The binding site on this phage tail assembly protein from Pseudomonadota poses a problem of mixed chemistry. Its helices expose aromatic and aliphatic side chains among arginines and glutamates, so a binder has to cover greasy surface while accommodating charges of both signs.

Target sequence: MNQTHSQQIIAGHITVQLRQATTFNGVLRDSLTLRAPLVRDIRNAQRLTSDETEREMQLFASLAEVSVAELEGMAWRDYRRLQEAYFRLAADDDTGAGPTAPIAATAG

The starting design, an 88-residue minibinder: SEFARELRRMEREYFRLLQELERSEGPPSEEQRREFRRALRRAKRFLRRLERSDDEEARDLRMMAKMLIRHLRRRLFEFFGEREDAAQ

In silico complex, binder last:
């Protein structure tokens, strides 16, 4: 039987479980939460650097409200899980809450 | 806008392709290889359309399209051994 994963999209956010706990904002965490990107997030990442890899890290840092230096401290496999979660979040319906949970119901 | 909707459809397709790979019991199939290649070509054409447009929205979406392209290339390399197209 498939395990229930904590990577569900809830109110436009997705939480990534980390296999290797990492310190964010002074606290050791075994998870990290991304919000859906705003236009402002994208523009800020583009303005800060011309390097495509650095732009991705700047975007993720903004979406998770952490620093790039903290992301650089993640295990590689956990960073890849973060990338996959981003694309899952980006692939969600236009409501930003998932196909079965309209925004009005989740904002309630 | 039409650009944002088209990008979302491509991102949705990419996510579905990844899920199919994860559910496969054997090595990735030739059909899956072709699906990823088509997705990559489609994303590259889309980026060129964004780059030709003067719209602020198109400019904002270029980064997301570039991210999708980079990840498609990575998956083609990781799962099928394909190197990046030299005509880049």
């Amino acid at each position: 039987m498939n395990q229930t994963h904590s990577q569900q999209i809830i109110a436009g956010h997705i939480t990534v479980q980390l296999r290797q706990a990492t310190t964010f904002n002074g606290v050791l965490r075994d998870s990290l939460t991304l919000r859906a990107p705003l236009v402002r997030d994208i523009r800020n990442a583009q303005r800060l650097t011309s390097d495509e890899t650095e732009r991705e890290m700047q975007l993720f840092a903004s979406l998770a409200e952490v620093s790039v230096a903290e992301l650089e401290g993640m295990a590689w496999r956990d960073y890849r899980r973060l990338q996959e979660a981003y694309f899952r979040l980006a692939a969600d319906d236009d409501t930003g809450a998932g196909p079965t949970a309209p925004i009005a119901a989740t904002a309630g | 806008s039409e650009f944002a909707r088209e990008l979302r459809r491509m991102e949705r397709e990419y996510f579905r392709l990844l899920q199919e790979l994860e559910r496969s019991e054997g090595p990735p199939s030739e059909e899956q290889r072709r699906e990823f290649r088509r997705a990559l070509r489609r994303a590259k054409r889309f980026l060129r359309r964004l780059e030709r447009s003067d719209d602020e929205e198109a400019r904002d979406l270029r980064m997301m399209a570039k991210m999708l392209i980079r990840h498609l290339r990575r998956r083609l390399f990781e799962f099928f051994g394909e190197r990046e197209d030299a005509a880049q």

The binder met the site with helices 1 and 3. Each step mutated the reference, the best design up to that point, and was compared with it. All structures and outcomes here came from a structure prediction model, and real binding may differ.

## Step 1: F15D/M63Y

Binder Phe15 lay against target Arg88, while Met63 sat among target Ile42, Ala45, Gln46, Arg55 and Leu59. With aspartate and tyrosine in their places, predicted binding was weaker. The model could not place the variant reliably. A rigid ring may fit poorly where methionine could bend, and aspartate offers little nonpolar surface, so either mutation could have been responsible.

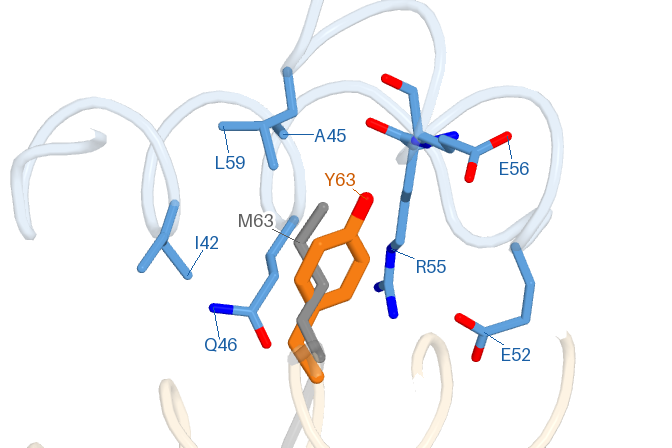
M63Y laid onto the earlier design's pose near target Ile42, Gln46 and Leu59, with the old side chain gray, the new one orange and target residues blue. Here and below, any dashes link polar atoms that lie close in one sampled model; the description keeps to bonds found in a majority of the models.

## Step 2: E22K

Glu22, on binder helix 1, held its negative charge close to target Glu84. Reversing that charge was expected to enhance affinity greatly, and the variant became the reference. Lys22 formed a salt bridge with Glu84, and binder Glu11 gained contact with target Phe87. Turning a repulsion into an attraction probably explains the gain.

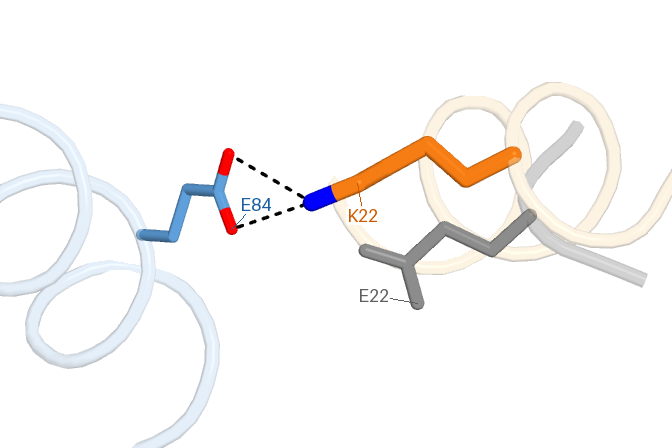
E22K beside target Glu84.

## Step 3: R59K

Arg59, on binder helix 3, only grazed target Gln46. Lysine here was predicted to be neutral and was not kept. It made the same glancing contact, as might be expected when a peripheral residue retains its charge. The salt bridge from binder Glu56 to target Arg43 disappeared at no evident cost.

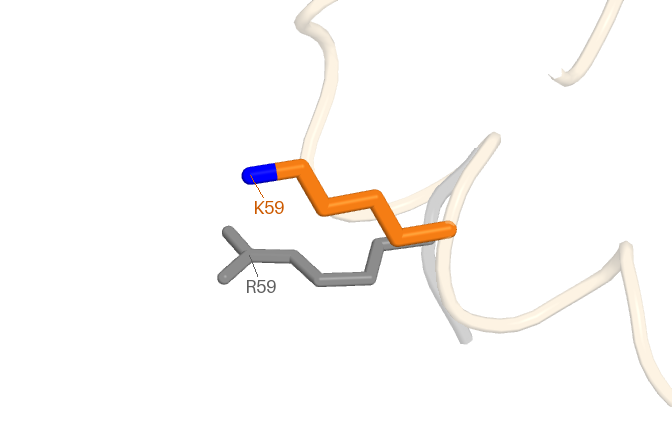
R59K, with no target residue close enough to draw.

## Step 4: Q19M/R23N

Neither Gln19 nor Arg23, both on binder helix 1, had a lasting contact with the target. Changing them left predicted binding about the same, and the reference stood. Met19 brushed target Glu84 and Asn23 found no partner, suggesting that both lay too far out to matter much.

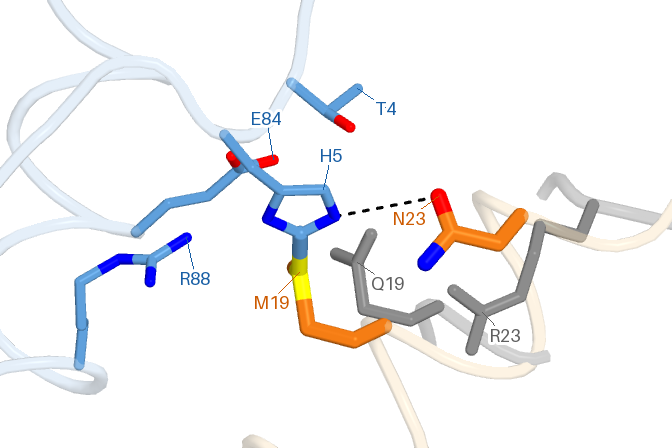
Q19M/R23N with target Thr4, His5, Glu84 and Arg88.

## Step 5: K22R/H71Y

Binder Lys22 paired with target Glu84, and His71 on helix 3 hydrogen-bonded to target Glu56 while resting against Gln83 and Phe87. The double mutant came out far behind in the prediction. Arg22 and Tyr71 both preserved those interactions, and binder Glu11 reached target Ala91. However, binder Leu18 lost target Glu84, and Arg70 lost target Glu52. The larger side chains may have shifted the helices, though the contacts do not identify a culprit.

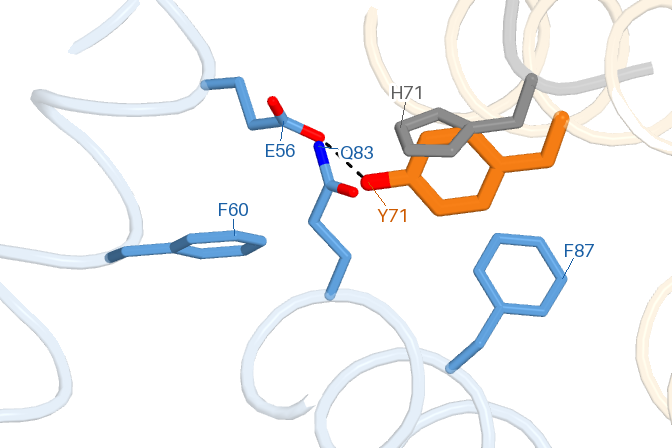
H71Y among target Glu56, Phe60, Gln83 and Phe87.

## Step 6: K22E/R75K

This step restored glutamate at binder position 22, opposite target Glu84, and changed Arg75, which also bridged to Glu84 while lying near target Arg80. Predicted binding was much weaker. Lys75 kept the same charged neighbors, but Glu22 made no stable contact. Binder Leu18 also parted from Glu84, and Met63 from target Ile42. Given step 2, the reversal at 22 probably accounted for much of the loss.

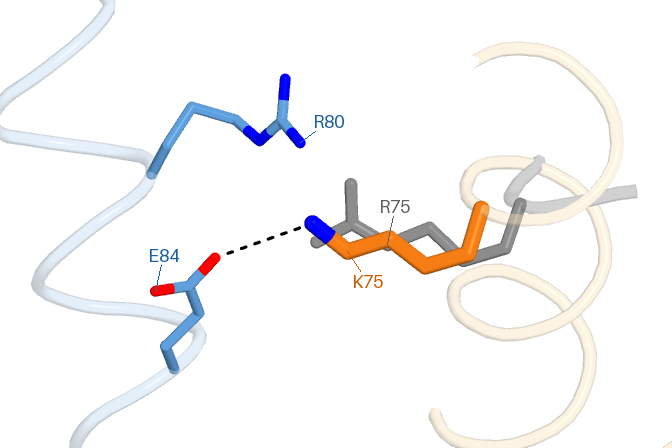
R75K with target Arg80 and Glu84.

## Step 7: E11S

Glu11, on binder helix 1, leaned on target Phe87 and Ala90. Shortening it to serine was expected to reduce affinity, so the reference was unchanged. Ser11 touched Ala90 and Ala91 but no longer reached Phe87. In this background, glutamate's longer side chain may have provided useful cover for the aromatic ring.

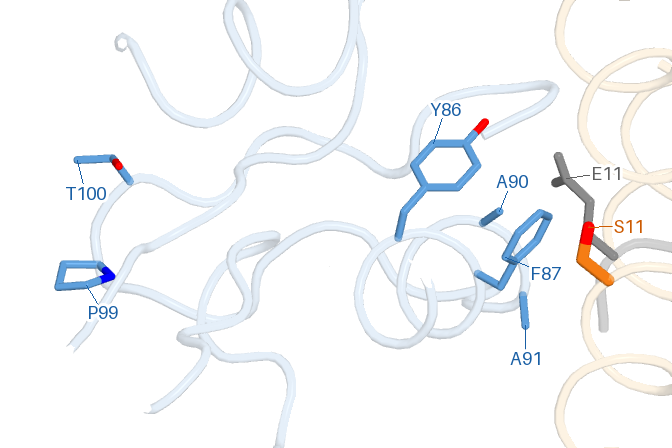
E11S near target Phe87, Ala90 and Ala91.

## Step 8: E11A/R12M

Binder Glu11 touched target Phe87 and Ala90, while Arg12 lay against target Ala91 and formed a salt bridge with Asp93 in the adjoining loop. The pair of mutations was predicted to be strongly deleterious, and no dependable binding mode emerged. Alanine has little reach and methionine cannot form a salt bridge, so together they may have loosened this end of helix 1.

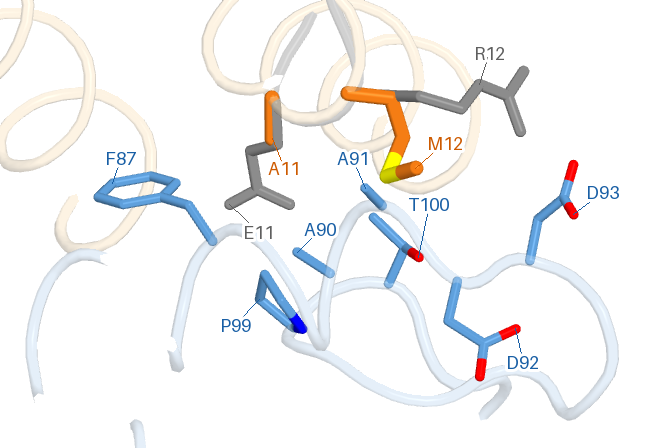
E11A/R12M laid onto the earlier design's pose, near target Phe87, Ala90, Ala91 and Asp93.

## Step 9: K22L/M67Q

Binder Lys22 supplied a bridge to target Glu84, and Met67 on helix 3 nestled among target Glu56, Phe60, Tyr86 and Phe87. Replacing both was expected to reduce affinity sharply. The variant's position on the target was uncertain. Leucine removed a favorable charge and glutamine brought a polar amide to an aromatic pocket, either of which could have been costly.

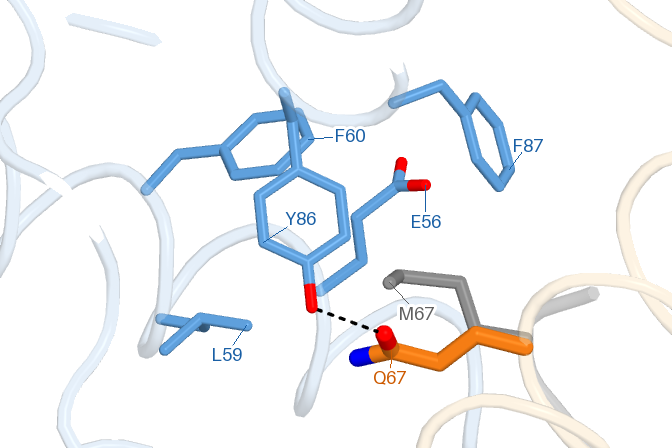
M67Q with target Glu56, Leu59, Phe60, Tyr86 and Phe87.

## Step 10: K22N/M67I

The same binder residues, Lys22 at target Glu84 and Met67 in the aromatic pocket, became asparagine and isoleucine. This variant fell far behind in the prediction, again without a trustworthy placement. Isoleucine is hydrophobic, but its shorter, branched shape may not reach where methionine did. Because the charge at 22 was also lost, the need for methionine remained unproven.

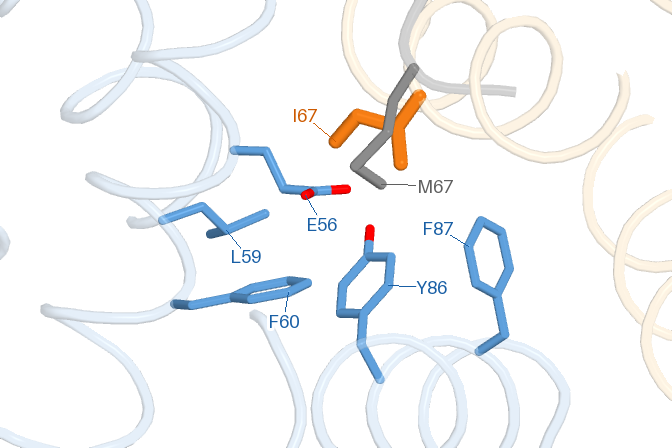
M67I with target Glu56, Leu59, Phe60, Tyr86 and Phe87.

## Step 11: R8K/L61Y

Arg8 on binder helix 1 touched target Asp93, whereas Leu61 on helix 3 had no regular partner on the target. The mutations were predicted to be neutral and were not adopted. Lys8 hydrogen-bonded to the backbone of target Ala90 and Asp92, and Tyr61 stayed clear. The new bonds may have offset the loss of contacts from binder Leu18 to target Glu84 and from binder Glu56 to target Arg43.

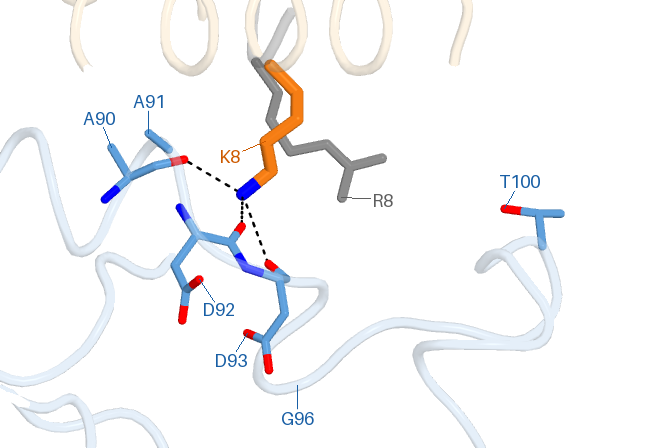
R8K near target Ala90, Asp92 and Asp93.

## Step 12: E56W/M64Y

On binder helix 3, Glu56 paired with target Arg43 and Met64 rested on target Ile42. With aromatic residues at both positions, predicted binding was far weaker. The model settled on no reliable arrangement. The Arg43 bridge had lapsed harmlessly in steps 3 and 11, so crowding by one or both bulky side chains seems the likelier cause.

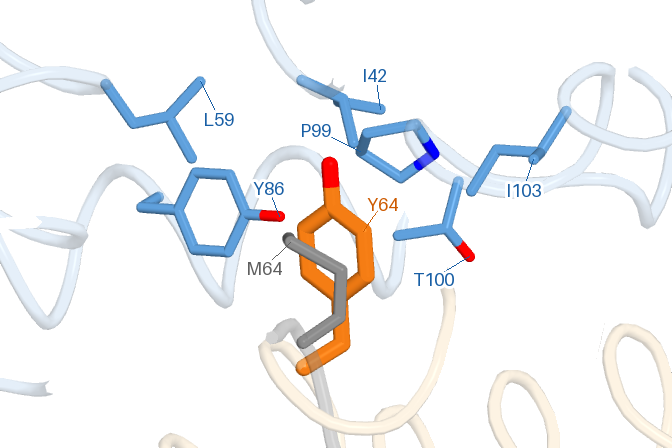
M64Y near target Ile42, Leu59 and Tyr86.

## Step 13: Q19M/M64L

Binder Gln19 had no persistent target contact, and Met64 lay against target Ile42. This combination came out ahead in the prediction and became the reference. Met19 skimmed target Glu84, while Leu64 retained Ile42. Q19M had been part of a neutral pair in step 4, which points tentatively to M64L. Compact, less flexible leucine may fit this hydrophobic spot better, although the contact partner was unchanged.

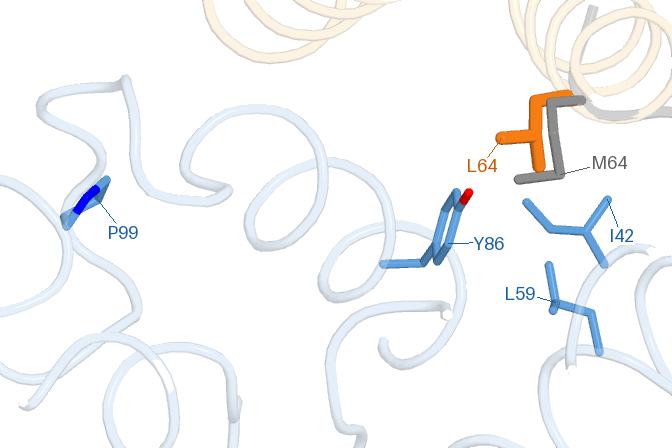
M64L near target Ile42, Leu59 and Tyr86.

## Step 14: M19F/R75L

Binder Met19 lightly touched target Glu84, and Arg75 formed a salt bridge with it, close to target Arg80. Substituting both was predicted to be deleterious. Neither Phe19 nor Leu75 engaged the target consistently. Losing the bridge plausibly outweighed any relief of repulsion from Arg80, though phenylalanine may have contributed.

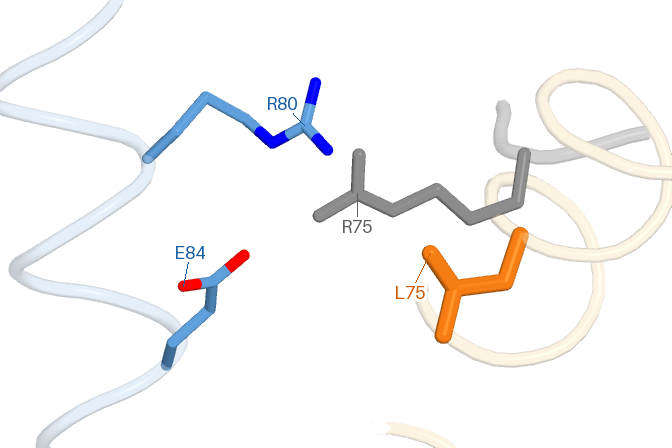
R75L with target Arg80 and Glu84.

## Step 15: E11K/L18F

Along binder helix 1, Glu11 contacted target Phe87 and Leu18 contacted target Glu84. The variant was expected to have much lower affinity, and its docking was unresolved. Lysine added positive charge beside the binder's own Arg8 and Arg12, while phenylalanine may have been too large for leucine's space. Their effects could not be separated.

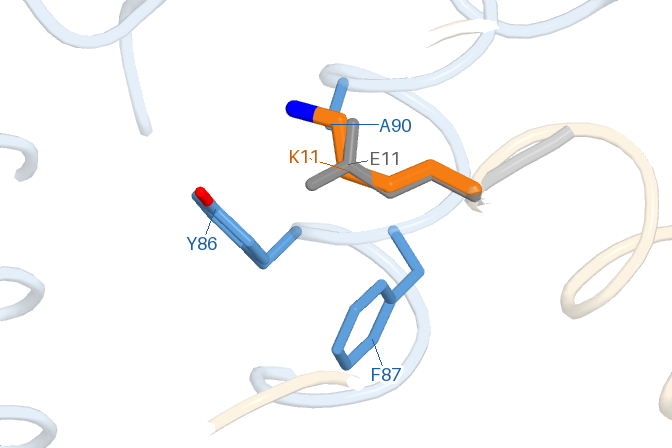
E11K laid onto the earlier design's pose, near target Tyr86, Phe87 and Ala90.

## Step 16: R23N

Binder Arg23, which had no sustained target contact, was now mutated alone. Predicted binding was essentially unchanged, and arginine stayed. Asn23 likewise made no contact. This supported the view that the neutral result in step 4 had not concealed two opposing effects.

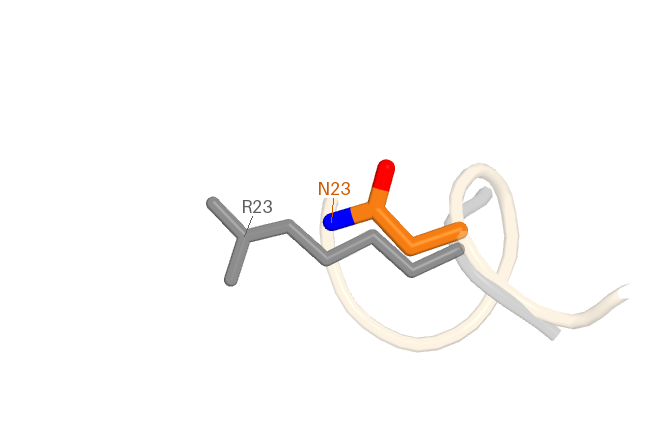
R23N, with no target residue near enough to show.

## Step 17: E11L/F15D

Binder Glu11 touched target Phe87, and Phe15 spanned target Phe87 and Arg88. The prediction put the double mutant far behind. Yet Leu11 contacted Phe87, Ala90 and Ala91, Asp15 formed a salt bridge with Arg88, and binder Leu64 gained target Tyr86. These additions apparently could not replace an aromatic ring at 15. That reading fits step 1, although F15D was never tested alone.

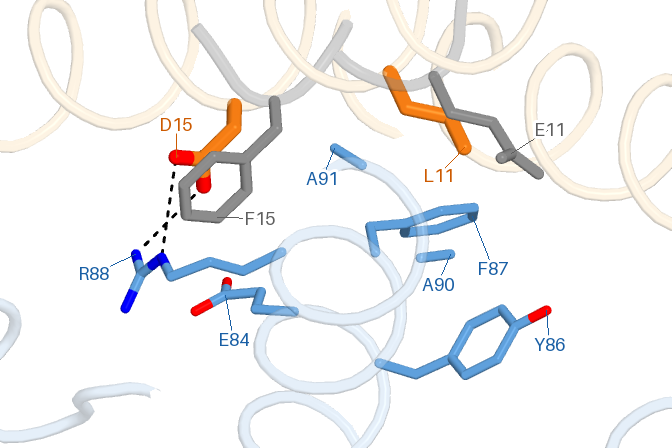
E11L/F15D near target Phe87, Arg88, Ala90 and Ala91.

## Step 18: E11S/F15Y

Binder Glu11, against target Phe87, and Phe15, against Phe87 and Arg88, became serine and tyrosine. Predicted binding was stronger, making this the new reference. Ser11 touched target Ala90, and Tyr15 kept both of phenylalanine's partners. Since E11S alone had been unfavorable in an earlier background, the benefit probably came from tyrosine or from the pairing. A smaller neighbor may have made room for the longer ring, but the contacts do not settle this.

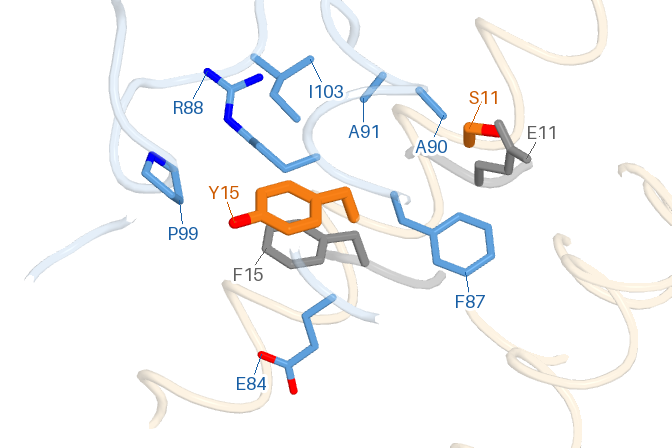
E11S/F15Y near target Phe87, Arg88 and Ala90.

## What the target wants

The best design combined E11S/F15Y/Q19M/E22K/M64L. Its modelled interface was confident, and it came out far ahead of the start in the prediction.

Final sequence: SEFARELRRMSREYYRLLMELKRSEGPPSEEQRREFRRALRRAKRFLRRLERSDDEEARDLRMLAKMLIRHLRRRLFEFFGEREDAAQ

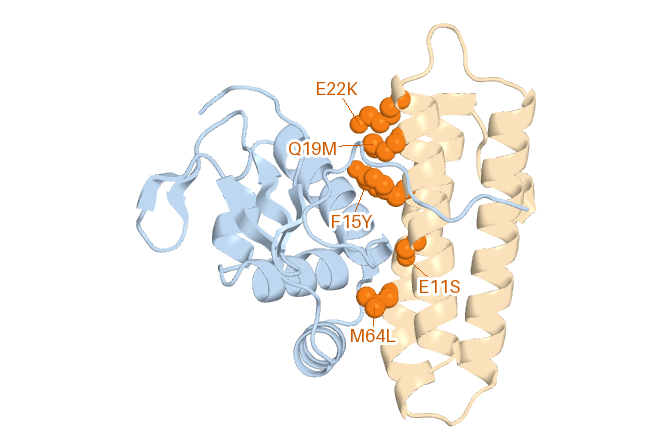
The final complex, with the target pale blue, the binder pale orange and side chains that differ from the start shown as orange spheres.

The predictions favored positive charge facing target Glu84. Lysine at binder position 22 gave the clearest single gain, and Arg75 bridged to the same glutamate. They also favored an aromatic residue at 15 against target Phe87 and Arg88, best as tyrosine paired with Ser11. On helix 3, the preferred hydrophobic side chains were aliphatic: Met63 and Leu64 at target Ile42, and Met67 against target Phe60, Tyr86 and Phe87. Binder Tyr14, Leu68 and His71 also covered Phe87, and Leu18 lay against Glu84.

Polar contacts framed this core. Binder Arg12 paired with target Asp93, and His71 hydrogen-bonded to target Glu56. Binder Asp60, Lys66, Arg70 and Glu78 bridged to target Arg43, Glu52, Glu56 and Arg80, respectively, but were never varied. Binder positions 8, 23, 59 and 61 tolerated the substitutions tried.

The predictions argued most directly against an acid at binder position 22. With less certainty, because the mutations came in pairs, they also disfavored aspartate at 15, removing the charge at 12, 22 or 75, replacing Met67, and placing large aromatic rings at 18, 56, 63, 64 or 71.